Scientist: The target is a DinB family protein from a Chitinophagaceae bacterium.

Target sequence: MRKEAILSETTKVITNFSTICSNVNDAVFFESVDGKWSVADNLKHLLISTNISALAFWLPKFLIRWIGGKPNRTSKTYEELVQKYKLKLQQGAVASARFVPKPTKDFTKKENLLHQWDKVTQHYVKSLTKNRTEEDLDNYLIKHPLLGKITLRELCYFTIYHTQHHTNTINNITASSK

Starting binder: QEEEEERELYDLEFYYELVEEKLEFVMDMLKEAKENLDDDDPVVRMLRGIARVLRRKMERARRRMEEAERRERRRRR

This is the structural model for those sequences.
């Protein structure tokens, strides 16, 4: 995918996730069943993940070069990255403590979480748009906690798929409640 | 009015937490950099600068939360 297509797909999945969350009844939104993540927990996990991923596009390229070095391969396709992620999950990979959502506070409102999703995702999209060229996406590496060293293009693909993955999780939660 | 003030405090608390997550990540990078590089190295200096920016953002958010709490106390009187 070229940068323009990445931005388009990223905006689609961000908006769809927000819409689906907005349509969930407030009681269902915060309900945890059998110790599983609630809809709110899924949103908070994505907030943390997206906030940290935005650093890859916000930090000066000089630092990204120091962190990841220079690539010796081309970027994976979207499908190849998704298969690598699914394999890691199948092997028992779990979210590290940093990405586990904290317990919800008593007076937390769904609309407040959705507002923060809008702010964090706007920061992510703006940083990618303004600070990284098409060439930069294949020429810089970062260290991903599950995927190891990946290119910035591959990180964009992860963000798209990861958002879709949690959208599907939320749809399953709401389908189980009727 | 009360809903807007409650939303402001909630937004400030979440902002503080998000900046704190970024700062923790930057501090981990700084620790790794200091194991391999001198204190005068441009990477170390830049990471310290970024950490200072993030700390200032957290401090501003904390002050705004305290100010909002003071307004709430005055209204109760």
């Amino acid at each position: 995918m070229r940068k323009e297509a990445i931005l388009s797909e990223t905006t689609k999945v961000i908006t769809n996730f927000s819409t689906i969350c907005s349509n969930v009844n407030d009681a269902v939104f915060f309900e945890s069943v059998d110790g599983k993540w609630s809809v709110a927990d899924n949103l908070k996990h994505l907030l943390i993940s997206t906030n940290i991923s935005a650093l890859a596009f916000w930090l000066p390229k000089f630092l990204i070069r120091w962190i990841g070095g220079k690539p010796n391969r081309t970027s994976k396709t979207y499908e190849e990255l998704v298969q690598k992620y699914k394999l890691k999950l199948q092997q028992g990979a779990v979210a590290s403590a940093r990405f586990v959502p904290k317990p919800t506070k008593d007076f937390t409102k769904k609309e407040n979480l959705l507002h923060q999703w809008d702010k964090v995702t706007q920061h992510y999209v703006k940083s990618l748009t303004k600070n990284r060229t098409e060439e930069d996406l294949d020429n810089y590496l970062i260290k991903h906690p599950l995927l190891g060293k990946i290119t910035l293009r591959e990180l964009c693909y992860f963000t798209i798929y990861h958002t879709q993955h949690h959208t599907n999780t939320i749809n399953n939660i709401t389908a189980s409640s009727k | 009015q009360e809903e807007e003030e409650e939303r402001e405090l909630y937004d400030l608390e979440f902002y503080y937490e998000l900046v704190e997550e970024k700062l923790e990540f930057v501090m981990d990078m700084l620790k790794e950099a200091k194991e391999n590089l001198d204190d005068d190295d441009p990477v170390v200096r830049m990471l310290r600068g970024i950490a200072r920016v993030l700390r200032r953002k957290m401090e501003r958010a904390r002050r705004r939360m305290e100010e909002a709490e003071r307004r709430e106390r005055r209204r109760r009187r």

Colleague: Every structure and effect here comes from a computer prediction of the interface, with nothing measured in a lab.

Scientist: What does D11E do? The binder's Asp11, in its first helix, only grazes target His115 and Gln116.

Colleague: Predicted binding is unchanged. The longer glutamate reaches a hydrogen bond with His115, apparently to little effect, so the parent sequence stays.

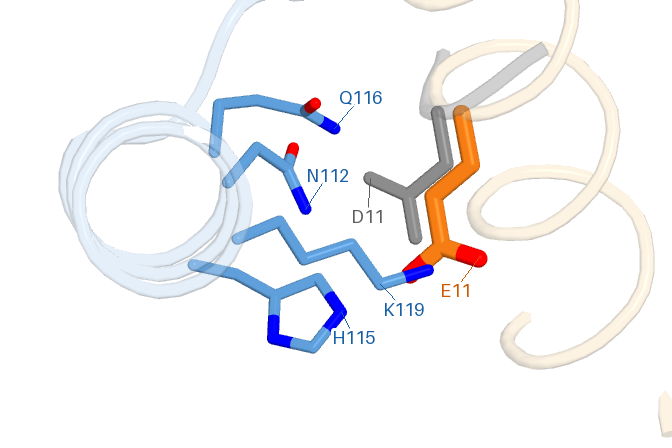
D11E near target Asn112, His115, Gln116 and Lys119, with the old side chain gray, the new one orange and target residues blue. Here and below, any dashes link polar atoms that lie close in one sampled model; the text follows the consensus of the predictions, so the two can differ.

Scientist: And E24D with L54A? Glu24 brushes target Arg98, and Leu54, in the second helix, brushes target Trp58.

Colleague: The mutant scores level with the parent sequence. Asp24 remains marginal and Ala54 makes no lasting contact, suggesting neither original side chain contributes much.

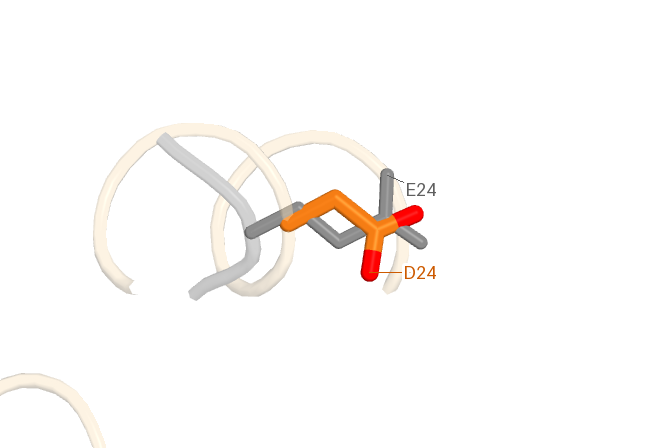
E24D, with no target residue near enough to show.

Scientist: What about D11N with E13Y? Asp11 has those faint contacts, and Glu13 forms a salt bridge with target Lys105.

Colleague: Predicted binding is improved, and this becomes the parent sequence. Asn11 hydrogen-bonds to target Asn112, rests against His115 and makes a backbone hydrogen bond with Gln116. Tyr13 lies against Lys105 and Phe107 in a target loop. A neutral amide may suit that polar patch, and a ring the loop's greasy surfaces, but their contributions can't be separated.

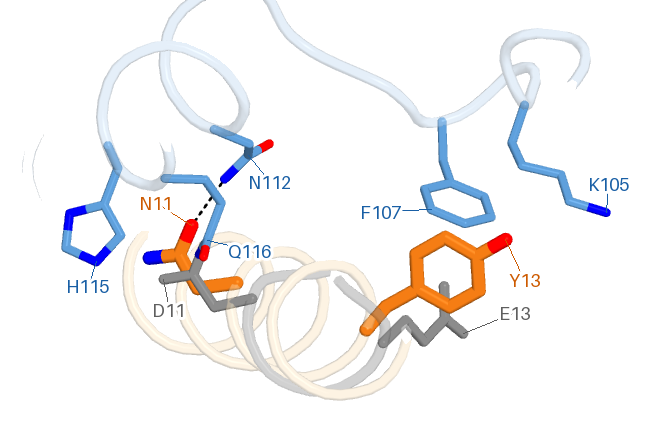
D11N and E13Y among target Lys105, Phe107, Asn112, His115 and Gln116.

Scientist: Next is F14I, where the binder's phenylalanine contacts target Thr108, Asn112, Leu113 and Gln116.

Colleague: It is a better predicted binder and is carried forward. Ile14 keeps all but Thr108. Binder Arg7 gains a backbone hydrogen bond with Asn112, and binder Leu18 reaches target Leu47, though Tyr13 leaves Phe107. The smaller hydrophobic side chain probably lets the helix settle more snugly.

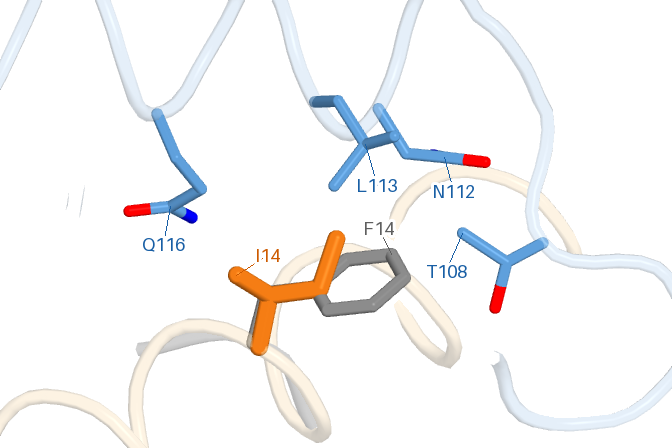
F14I beside target Thr108, Asn112, Leu113 and Gln116.

Scientist: How does L18N fare? Leu18 sits against target Leu47, Asn51 and Gln116, with a backbone hydrogen bond to Asn51.

Colleague: It is predicted to destabilize the complex, so Leu18 stays. Asn18 keeps the backbone bond and hydrogen-bonds to Gln116, but loses the leucine's packing. A polar contact seemingly can't replace that hydrophobic cover.

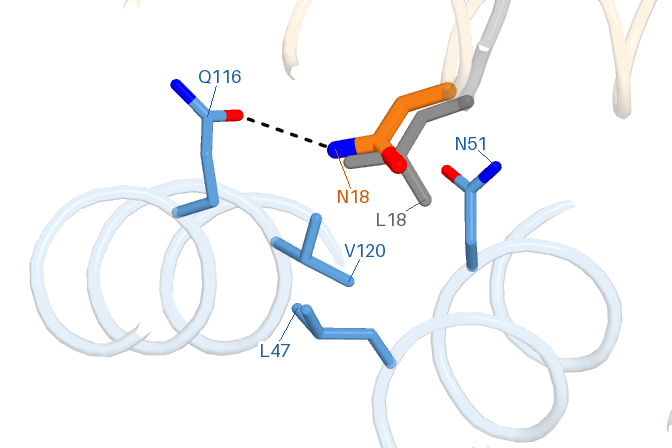
L18N facing target Leu47, Asn51, Gln116 and Val120.

Scientist: Now Y10G with L47F. Tyr10 leans on target Asp106 and Phe107 and hydrogen-bonds to the Asp106 backbone. The binder's own Leu47, in the second helix, touches target Leu63.

Colleague: The pair is predicted to boost binding and joins the parent sequence. Phe47 spans target Leu63, Trp66 and Ile67, plausibly filling that hydrophobic patch better. Gly10 hardly meets the target, but Tyr13 regains Phe107, perhaps using the freed space. Either mutation could be responsible.

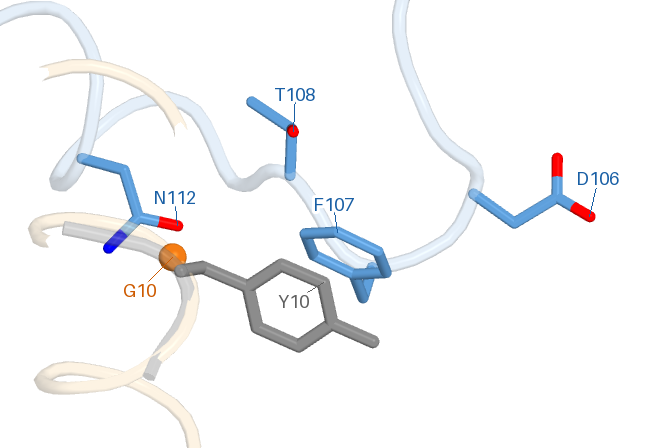
Y10G near target Asp106, Phe107, Thr108 and Asn112.

Scientist: What happens with R7Y? Arg7 has a salt bridge to target Glu111 and the backbone bond with Asn112.

Colleague: Predicted binding holds steady, and the parent sequence stands. Tyr7 makes no stable contact, while binder Leu9 picks up target Phe107. The salt bridge looks dispensable.

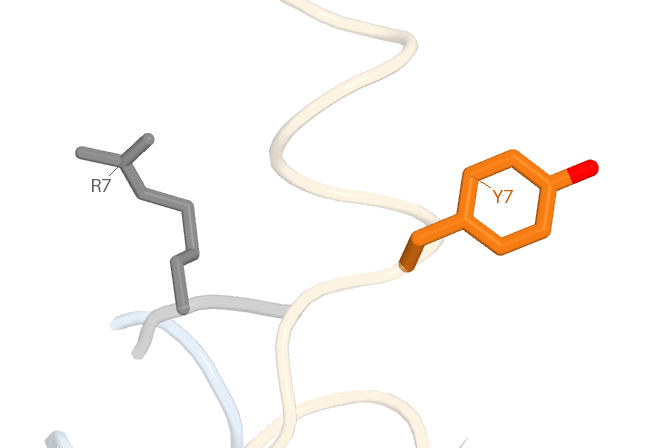
R7Y, with the old binder overlaid on the new pose and no target residue near enough to show.

Scientist: And E21D with I50V? Glu21 skims target Asn51, Ile52, Arg98 and Lys102, while Ile50 rests on target Trp58.

Colleague: The mutant scores neither above nor below the parent sequence. Asp21 stays peripheral, and Val50 touches Trp58 and Leu59. Both mutations preserve the chemistry, which may explain the tolerance.

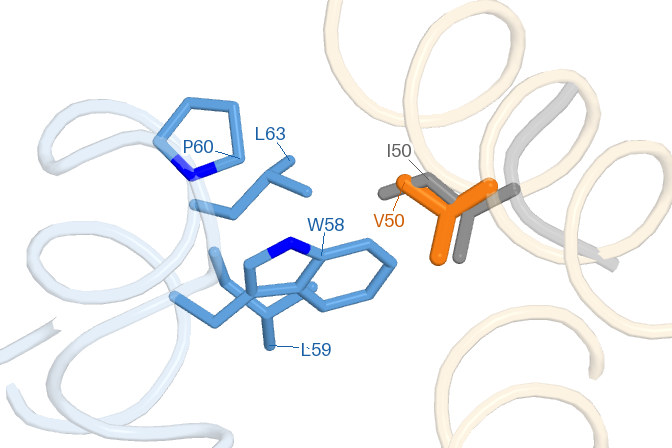
I50V beside target Trp58, Leu59, Pro60 and Leu63.

Scientist: What of F25V with E66A? Phe25 covers target Ile52, Leu55 and Arg98, and binder Glu66 has no regular partner on the target.

Colleague: There is no real change in predicted binding. Val25 keeps the same partners, binder Val26 reaches Leu55, and Ala66 stays clear. Neighbors may make up for the missing ring.

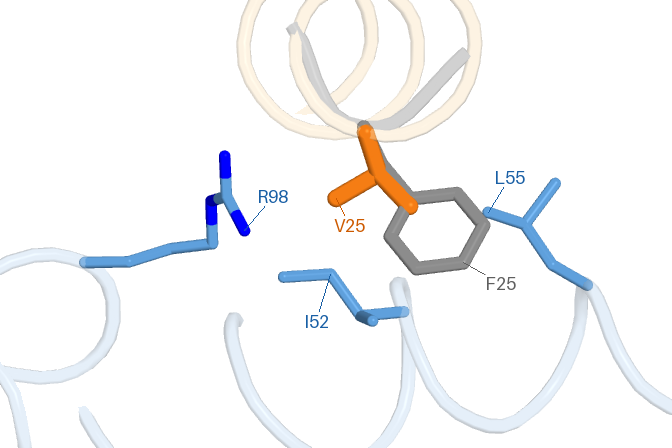
F25V against target Ile52, Leu55 and Arg98.

Scientist: Suppose R7Y comes with K22E. Arg7 pairs with target Glu111, while Lys22 lies along target Asn51 and Leu55 and hydrogen-bonds to His123.

Colleague: That makes an equivalent predicted binder. Here Tyr7 contacts Glu111 and Asn112. Glu22 gives up Leu55 and His123 but hydrogen-bonds to Asn51, so this site seems to accept either charge.

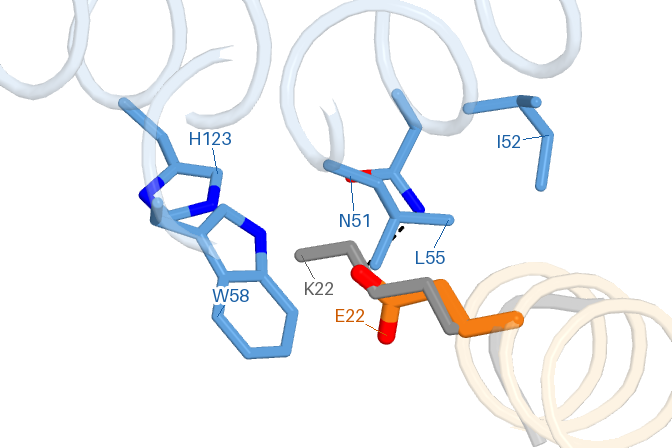
K22E near target Asn51, Ile52, Leu55, Trp58 and His123.

Scientist: How about E24G with F25V? Glu24 is at the edge of target Arg98, and Phe25 sits on Ile52, Leu55 and Arg98.

Colleague: Predicted binding is about the same. Val25 again holds those contacts. Glycine often weakens a helix, but Gly24, still scarcely meeting Arg98, shows no evident cost.

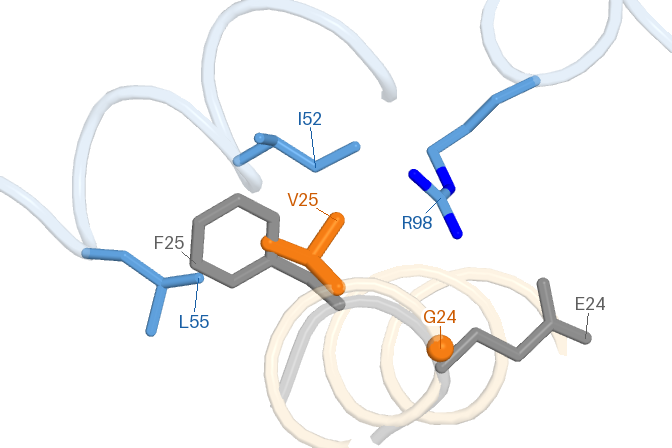
F25V and E24G by target Ile52, Leu55 and Arg98.

Scientist: Then Y13E with F25H? Tyr13 lies on target Lys105 and Phe107, and Phe25 has the same partners as before.

Colleague: This mutant matches the parent sequence. Glu13 restores the Lys105 salt bridge and still touches Phe107, while His25 keeps only Ile52. That hints that tyrosine isn't essential at 13, although the paired mutation clouds the comparison.

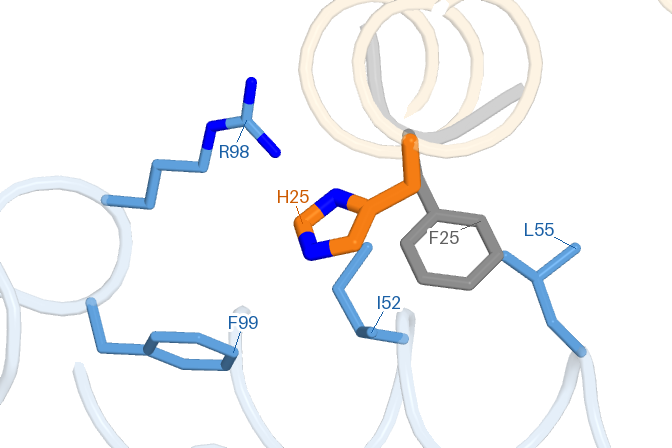
F25H near target Ile52, Leu55, Arg98 and Phe99.

Scientist: What does E6Q do? Glu6, early in the first helix, has no consistent target contact.

Colleague: It leaves predicted binding where it was. Gln6 also stays off the target, so the charge probably matters little there.

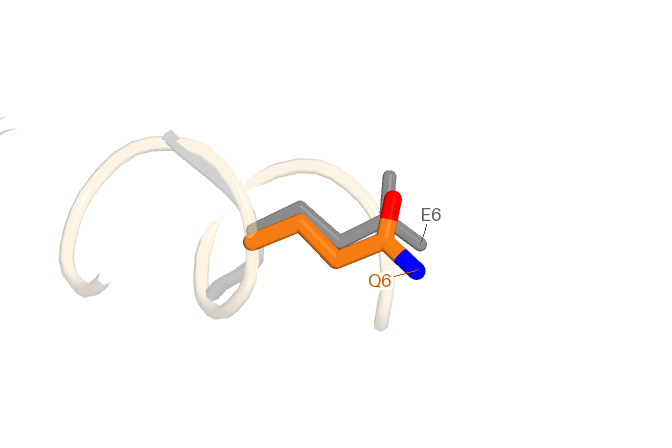
E6Q, with no target residue within drawing range.

Scientist: And R7Y with L54F? Arg7 engages target Glu111 and Asn112, while Leu54 now has no firm contact.

Colleague: They are predicted neither to boost nor to diminish binding. Tyr7 keeps both partners, and Phe54 reaches target Leu55 and Trp58. Lost contacts, from Leu18 to target Gln116 and Lys22 to His123, may offset that added packing.

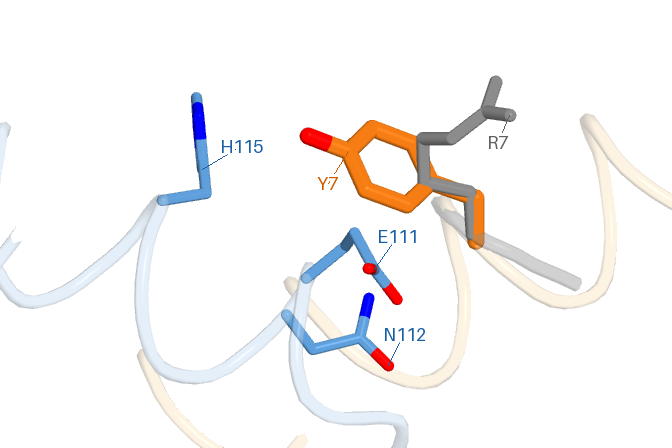
R7Y beside target Glu111, Asn112 and His115.

Scientist: What about E21V? Glu21 still only skirts target Asn51, Ile52, Arg98 and Lys102.

Colleague: Predicted binding is unchanged. Val21 nestles against Ile52 and Arg98, and binder Lys22 trades its hydrogen bond to His123 for one to Asn51. The contacts don't explain why the extra packing brings no gain.

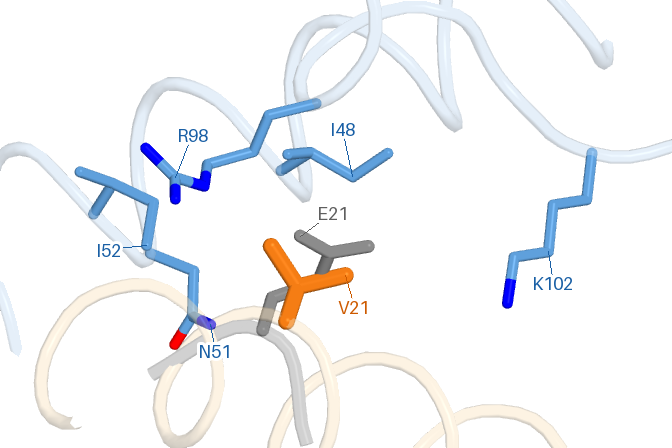
E21V among target Ile48, Asn51, Ile52, Arg98 and Lys102.

Scientist: Which design comes out best overall?

Colleague: The one carrying Y10G, D11N, E13Y, F14I and L47F. It scores far above the starting binder, with a confidently predicted interface.

Final binder: QEEEEERELGNLYIYYELVEEKLEFVMDMLKEAKENLDDDDPVVRMFRGIARVLRRKMERARRRMEEAERRERRRRR

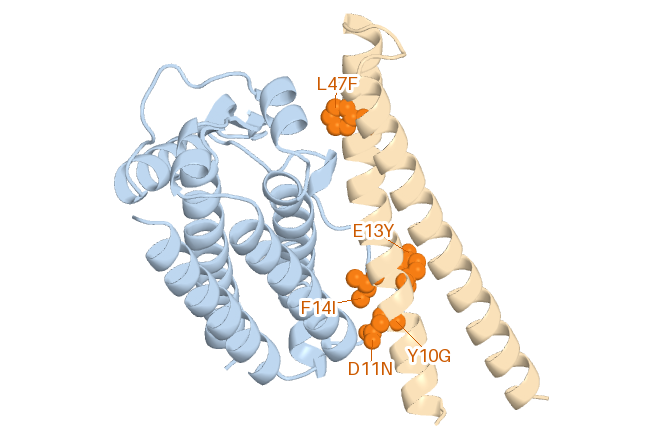
The final complex, with the target pale blue, the binder pale orange and side chains that differ from the start as orange spheres.

Scientist: So what does this target want from a binder?

Colleague: The predictions favor hydrophobic packing along the first helix, with the clearest evidence for isoleucine over phenylalanine at 14, against target Leu113, and for leucine at 18, against target Leu47. They also favor Asn11 facing target Asn112 and Gln116, Tyr13 on the Lys105 loop, Gly10 nearby and Phe47 on target Leu63, Trp66 and Ile67, though these arrived in pairs and glutamate may serve at 13.

Binder Met29, Ala33, Leu37, Val43 and Met46 complete the cover of the hydrophobic patch around target Phe62 and Trp66, while Asp28 and Glu32 pair with target Arg98 and Lys143, but none of these is varied. Binder positions 7, 21, 22, 24, 25, 50 and 54 tolerate the substitutions tried, with no predicted gain. Avoid trading the packing at 18 for a small polar side chain, and don't assume that an extra contact will improve predicted binding.